Interviewer: What surface does this nanobody cover on its target, a DUF1488 domain-containing protein from the Rhizobium/Agrobacterium group? Here are the sequences, each numbered sequentially, without an antibody scheme.

Target: MALSFPNSSRSYDETHSRIRFLGYDGMFEVRFYVPAEVLTAGLSHWTASESDYLASFDALRSKILDAAKSAYKSRPNRSITLALEHFK

Starting binder: EVQLVESGGGLVQTGDSLRLSCAASGSTSDIVLAAWFRQAPGKQRELVARVNVADDTYYADFAKVRFTISRDTAKQTVYLQMSSLRPEDTAVYYCAVEGLGLSYWGQGTQVTVSS

Folding the sequences together gives this model.
Amino acid sequence: MALSFPNSSRSYDETHSRIRFLGYDGMFEVRFYVPAEVLTAGLSHWTASESDYLASFDALRSKILDAAKSAYKSRPNRSITLALEHFK
Amino acid sequence: EVQLVESGGGLVQTGDSLRLSCAASGSTSDIVLAAWFRQAPGKQRELVARVNVADDTYYADFAKVRFTISRDTAKQTVYLQMSSLRPEDTAVYYCAVEGLGLSYWGQGTQVTVSS
């Protein structure tokens, strides 16, 4: 079964410094998280805002979705946190 | 891999303007943020300005009025327009970019402002 991402929604969780988005394996919802540290590095630490992280997510969306598909295929789960090793 | 080459530095007089350029090459599709830093002799490196992929900017207090960061995506280049230069702006200026957990730095370009 292939994951699909029919909705481009995402949200920022300031408390955990990560972005949440959803995928679907058929009718099953899969929650994905991207930590802020995966999106950026040290240049943004002191002054980055939610809008910076969301802009970064949107710019990297195709690679993030590819990483999500790869992570799900290797170890299916209803909740997956992406890490740098999930990107080629 | 990303490589950055700064240019546009030099010796100028107080009150002059300079535009610094930072040309990026290599695998730039992962870059989501670009910045200029500077380091004066005997001082720590400090942020001057940064810009994200949505063209939102952030400036250090000393730079807010006199400096403008911008980018040209067609040329893969980031600029720092500096005006009303002062001797205190004398430093090596570094371009940096980041994305997907990595940062890349240029070798720097010297700006010297004489009184």

Designer: It covers helical surface and adjoining loops. The binder's CDR3 lies along target V38 to L43 and reaches L60 and F87. CDR2 meets target T47 to A59, and CDR1 sits by S56, L60 and K63. All structures and outcomes here come from computation, not measurement.

Interviewer: Would L100->P/G101->I in CDR3 strengthen the binder's grip?

Designer: No, the predicted grip is far weaker. Binder L100 and G101 make backbone hydrogen bonds to target L39 and V38, whereas the mutant has no reliable placement. Proline lacks a backbone NH and isoleucine adds bulk, so either could disturb that pairing.

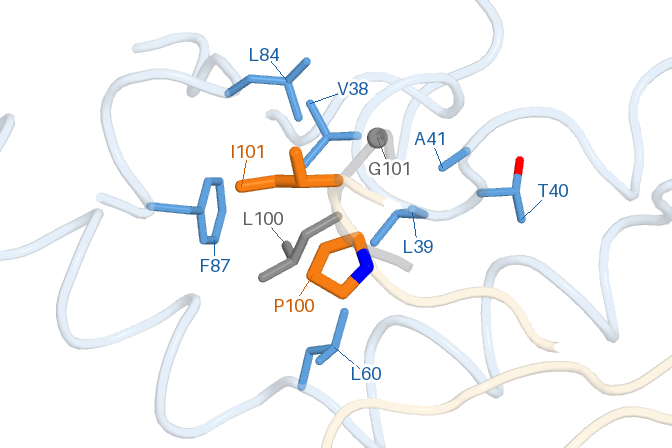
L100->P/G101->I near target V38, L39 and F87, with old side chains gray, new ones orange and target residues blue. These views use one predicted model apiece and draw its polar contacts as dashes; the text counts only contacts that most of the models share.

Interviewer: Does A54->N/D56->E in CDR2 retain less affinity?

Designer: No, it is predicted to hold more, and becomes the current lead. Binder position 54 only grazes target A55 either way. D56 hardly reaches target S51, but the longer E56 hydrogen-bonds to it. That may outweigh the nearby like charge of target D52, though the mutations aren't separated here.

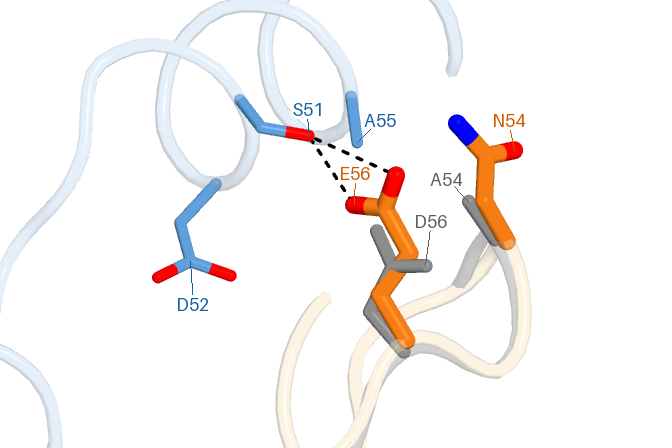
D56->E/A54->N beside target S51, D52 and A55.

Interviewer: Should V53->T/Y58->I bind worse than the current lead?

Designer: No, it should bind about the same, so the lead stays. Binder V53 packs against target A55 and A59, while threonine keeps A59 and hydrogen-bonds to A55's backbone. I58 gives up most of tyrosine's contact with target T47, and binder D30 and R50 lose some packing. Gains and losses may cancel.

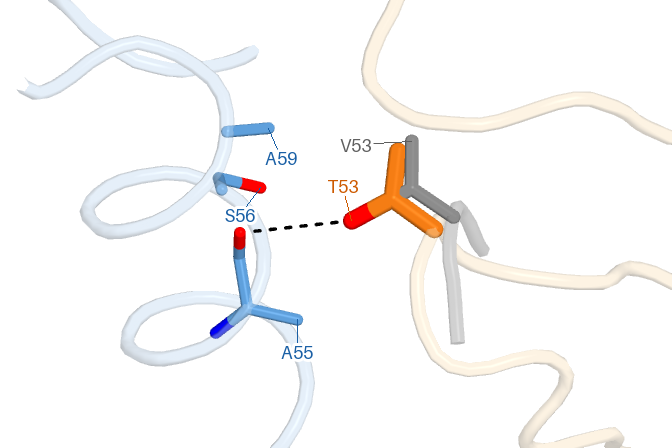
V53->T beside target A55, S56 and A59.

Interviewer: Would G101->R tighten the grip?

Designer: No, modelled binding is far weaker. In the lead, binder G101 bonds to the backbones of target V38 and T40. Arginine keeps V38 and reaches target L84, but loses T40. The bonds from binder L100 to target L39 and binder S29 to target K63 also go.

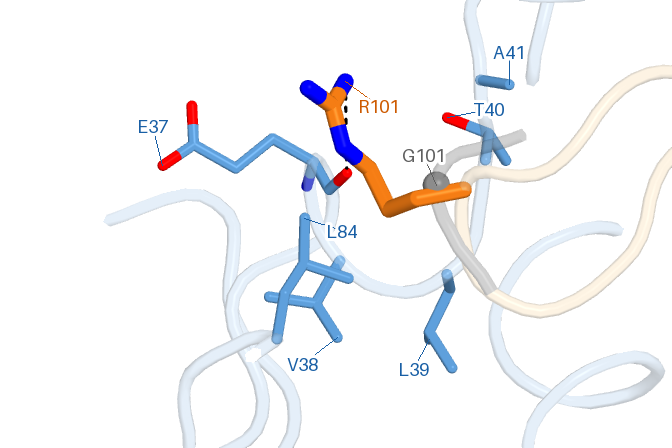
G101->R among target V38, L39, T40 and L84.

Interviewer: Does G101->L retain less affinity?

Designer: Yes, far less is predicted. Leucine nestles against target V38, L84 and F87, but glycine's backbone bonds vanish, and binder L100 and S29 lose the same bonds again. With charged and oily replacements both costly, I infer that the loop needs glycine's smallness or flexibility to pair with the target.

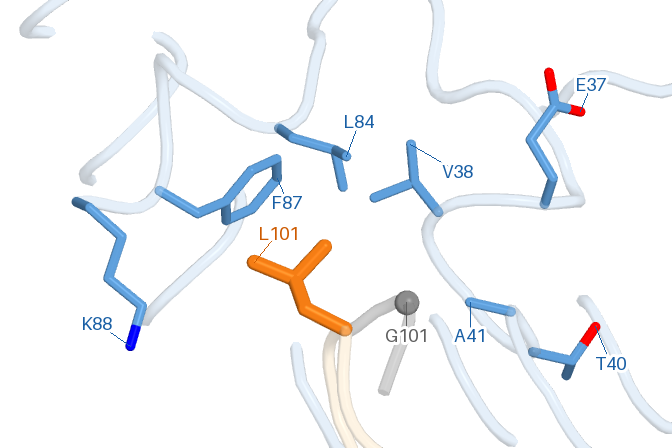
G101->L near target V38, L84 and F87.

Interviewer: Should L100->I/S103->V bind worse?

Designer: Yes, it should. Binder I100 still contacts target L60 and F87 and adds K63, but drops the backbone bond to L39. V103 rests on target A41 and L43, which serine only brushes. Binder G101 also loses target T40, so the extra packing seems to come at the expense of backbone pairing.

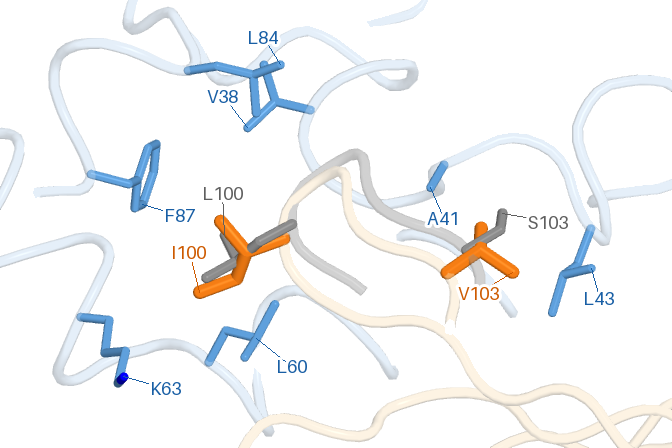
L100->I/S103->V near target A41, L43, L60 and F87.

Interviewer: Would L100->M/S103->M strengthen binding?

Designer: No, the prediction is weaker. Binder M100 preserves leucine's contacts, and M103 adds packing on target A41 and L43. But binder G101 loses its bond to target T40, and binder S29 its bond to target K63. I can't assign the cost to either methionine.

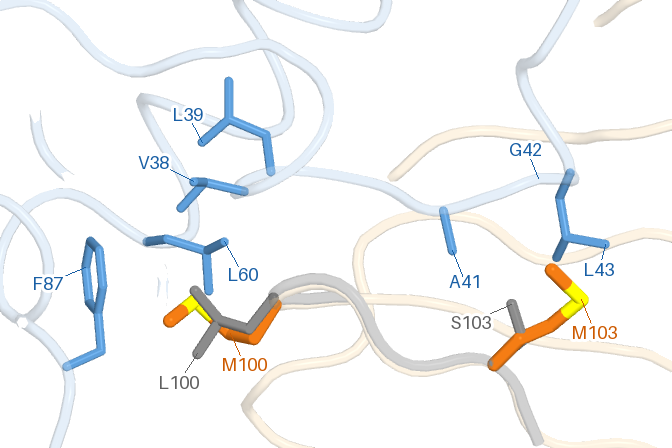
L100->M/S103->M near target L39, A41, L43 and F87.

Interviewer: Does D30->Q/V97->W retain less affinity?

Designer: Yes, computed affinity falls. Neutral glutamine can't reproduce binder D30's salt bridge to target K63. Binder V97 skims target L43, and tryptophan finds no lasting contact. Binder E98 and G101 also lose bonds to the target backbone, so either mutation could be responsible.

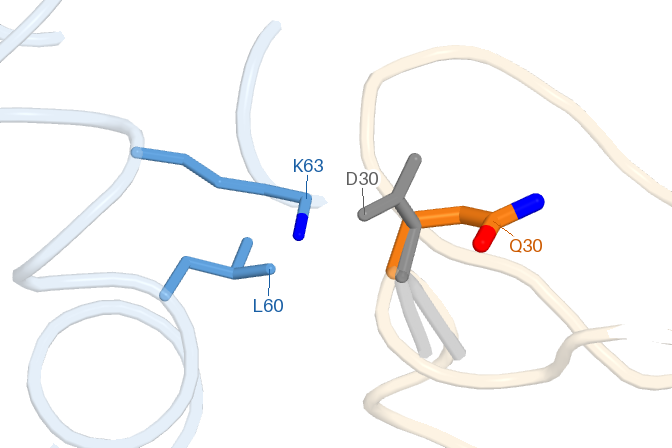
D30->Q beside target L60 and K63.

Interviewer: Should V32->H in CDR1 bind worse?

Designer: Yes, it should be far worse. Binder V32 sits against target S56 and L60, and with histidine the complex can't be modelled with confidence. The ring is probably too large for that spot.

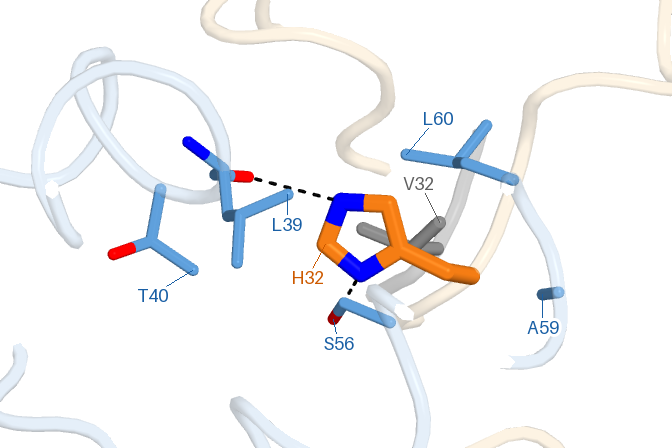
V32->H near target S56, A59 and L60.

Interviewer: Would E98->W strengthen the grip?

Designer: Yes, predicted binding strengthens, and this becomes the current lead. Binder E98 lies against target T40, A41 and L43 and hydrogen-bonds to the backbone from A41 to L43. Tryptophan keeps just the T40 packing. Elsewhere, binder D30 gains target L60 and binder L33 gains target D52, while binder S29, R50 and Y58 lose contacts. That trade doesn't clearly explain the gain, though burying glutamate's charge may have been costly.

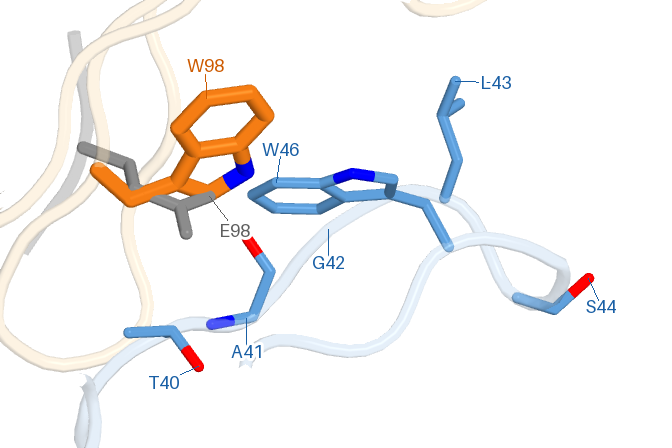
E98->W beside target T40, A41 and L43.

Interviewer: Does D30->Y retain less affinity?

Designer: Yes, less is expected. Tyrosine leans on target K63 but gives up the salt bridge and the contact with target L60. Together with the glutamine mutant, this suggests that a negative charge suits this position.

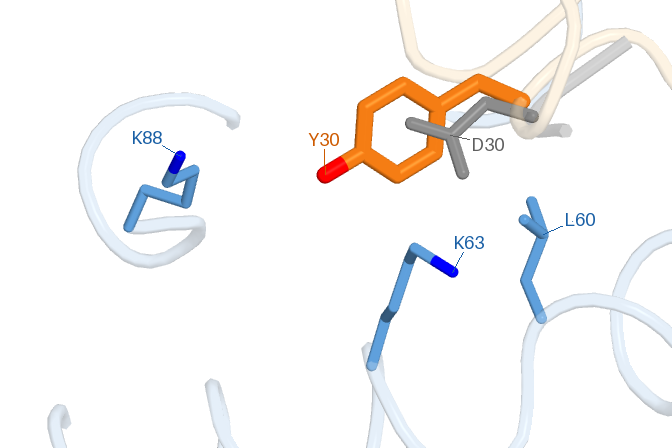
D30->Y near target L60 and K63.

Interviewer: Should L33->R/G99->L bind worse?

Designer: Yes, far worse in the prediction, with no dependable binding arrangement. In the lead, binder L33 rests on target D52 and G99 just brushes target L39. Arginine could in principle pair with that aspartate, but both mutations add bulk, and either might crowd the interface.

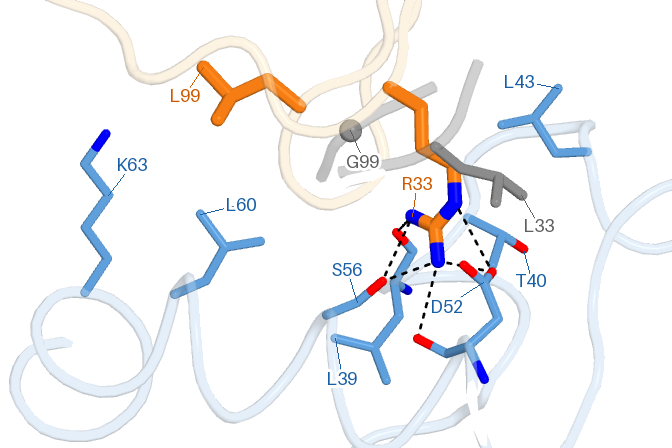
L33->R/G99->L near target L39, L43 and D52.

Interviewer: Would S29->N/G101->S improve the grip?

Designer: No, the modelled grip weakens. Binder position 29 loses its faint contact with target K63. S101 drops glycine's backbone bond to target V38 and only skims A41 and L84. That fits a need for glycine, although serine isn't tested alone.

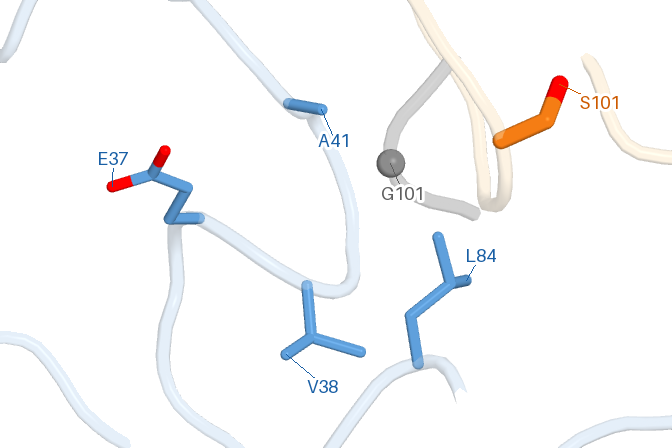
G101->S near target V38, A41 and L84.

Interviewer: Does E56->S/L100->F retain less affinity?

Designer: Yes, predicted affinity drops sharply. Serine at binder position 56 loses the hydrogen bond to target S51. Binder F100 keeps leucine's contacts with target L39, L60 and F87 and adds K63. The lost bond or the ring's bulk could matter, but the contacts don't explain so large a drop.

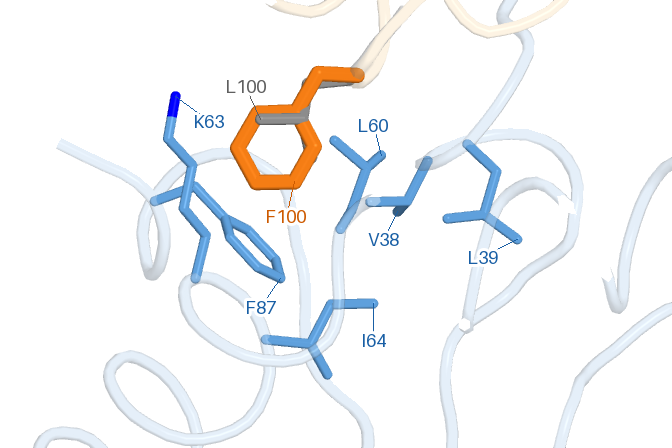
L100->F among target L39, L60, K63 and F87.

Interviewer: Should S103->V by itself bind worse?

Designer: Yes, it should. Serine and valine at this binder position both make only glancing contact with target A41, so contacts offer no explanation. Perhaps a small polar side chain suits this edge of the interface.

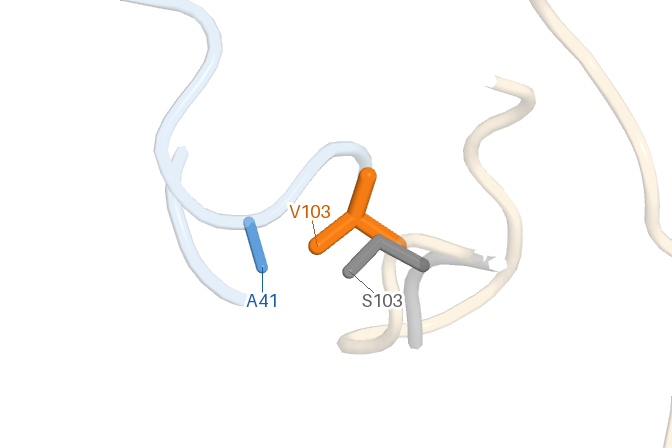
S103->V beside target A41.

Interviewer: Would V32->T/N54->A strengthen binding?

Designer: Yes, it is predicted to, making this the current lead. Threonine is about valine's size and keeps the packing on target S56 and L60, while its hydroxyl adds a hydrogen bond to S56. Binder position 54 returns to alanine, still grazing target A55. The new bond is a plausible cause, though it isn't isolated.

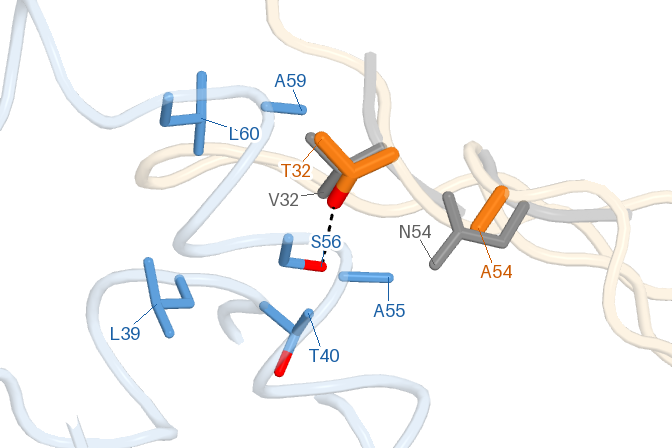
V32->T/N54->A near target A55, S56 and L60.

Interviewer: Does W98->F/L100->V retain less affinity?

Designer: Yes, far less is computed. In this lead, binder W98 covers target T40 and L43, while phenylalanine keeps only L43. Binder V100 contacts target L39, L60 and F87, but loses leucine's V38 packing and L39 backbone bond. Binder S103 also loses a bond to target A41, and binder D30 its contact with target L60. The smaller pair may seat the loop less well.

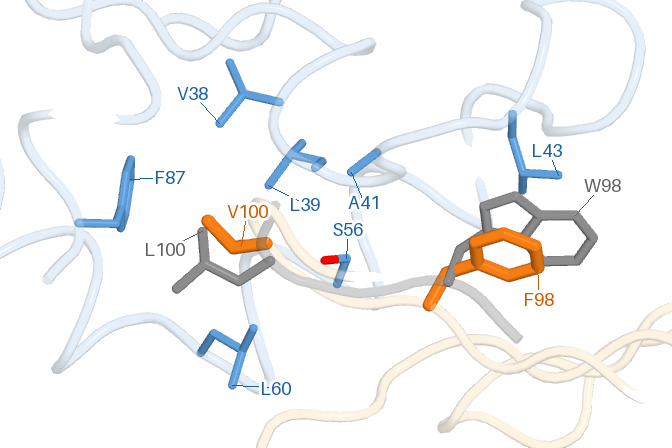
L100->V/W98->F among target V38, L39, L43 and F87.

Interviewer: Which design comes out best overall?

Designer: The one carrying V32->T/D56->E/E98->W. Its predicted binding is far better than the start's, and its interface is modelled with confidence.

Final binder: EVQLVESGGGLVQTGDSLRLSCAASGSTSDITLAAWFRQAPGKQRELVARVNVADETYYADFAKVRFTISRDTAKQTVYLQMSSLRPEDTAVYYCAVWGLGLSYWGQGTQVTVSS

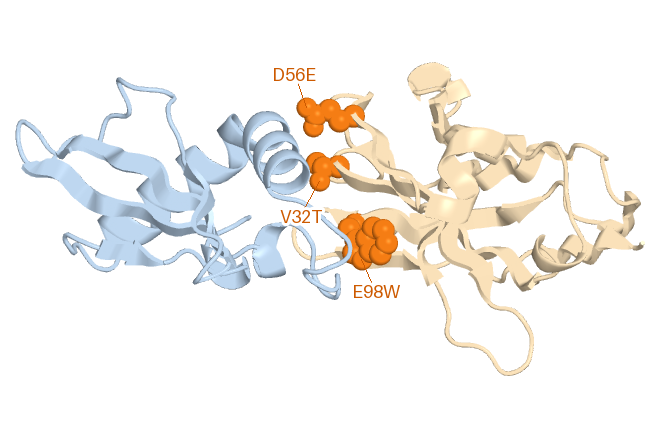
The final complex, with the target pale blue, the binder pale orange and side chains that differ from the start as orange spheres.

Interviewer: So what does this target want from a binder?

Designer: The predictions favor a CDR3 that pairs backbone to backbone with target V38 and L39. That means glycine at binder position 101 and leucine at 100, which also packs against target V38 and F87. Beside them, they favor tryptophan at 98 over target T40 and L43, and serine at 103 by target A41.

Along the helical surface, they favor binder D30 opposite target K63, a compact T32 bonding to target S56, and E56 reaching target S51. Binder R50 and N52 anchor on target D52 in both the starting and final models, though neither is varied.

They disfavor any of the tested side chains at binder position 101, a bulky ring at 32 and loss of the charge at 30. Replacing L100 or enlarging L33 and G99 also looks costly, but only paired mutations support that. Above all, avoid adding hydrophobic contact at the expense of CDR3's backbone pairing.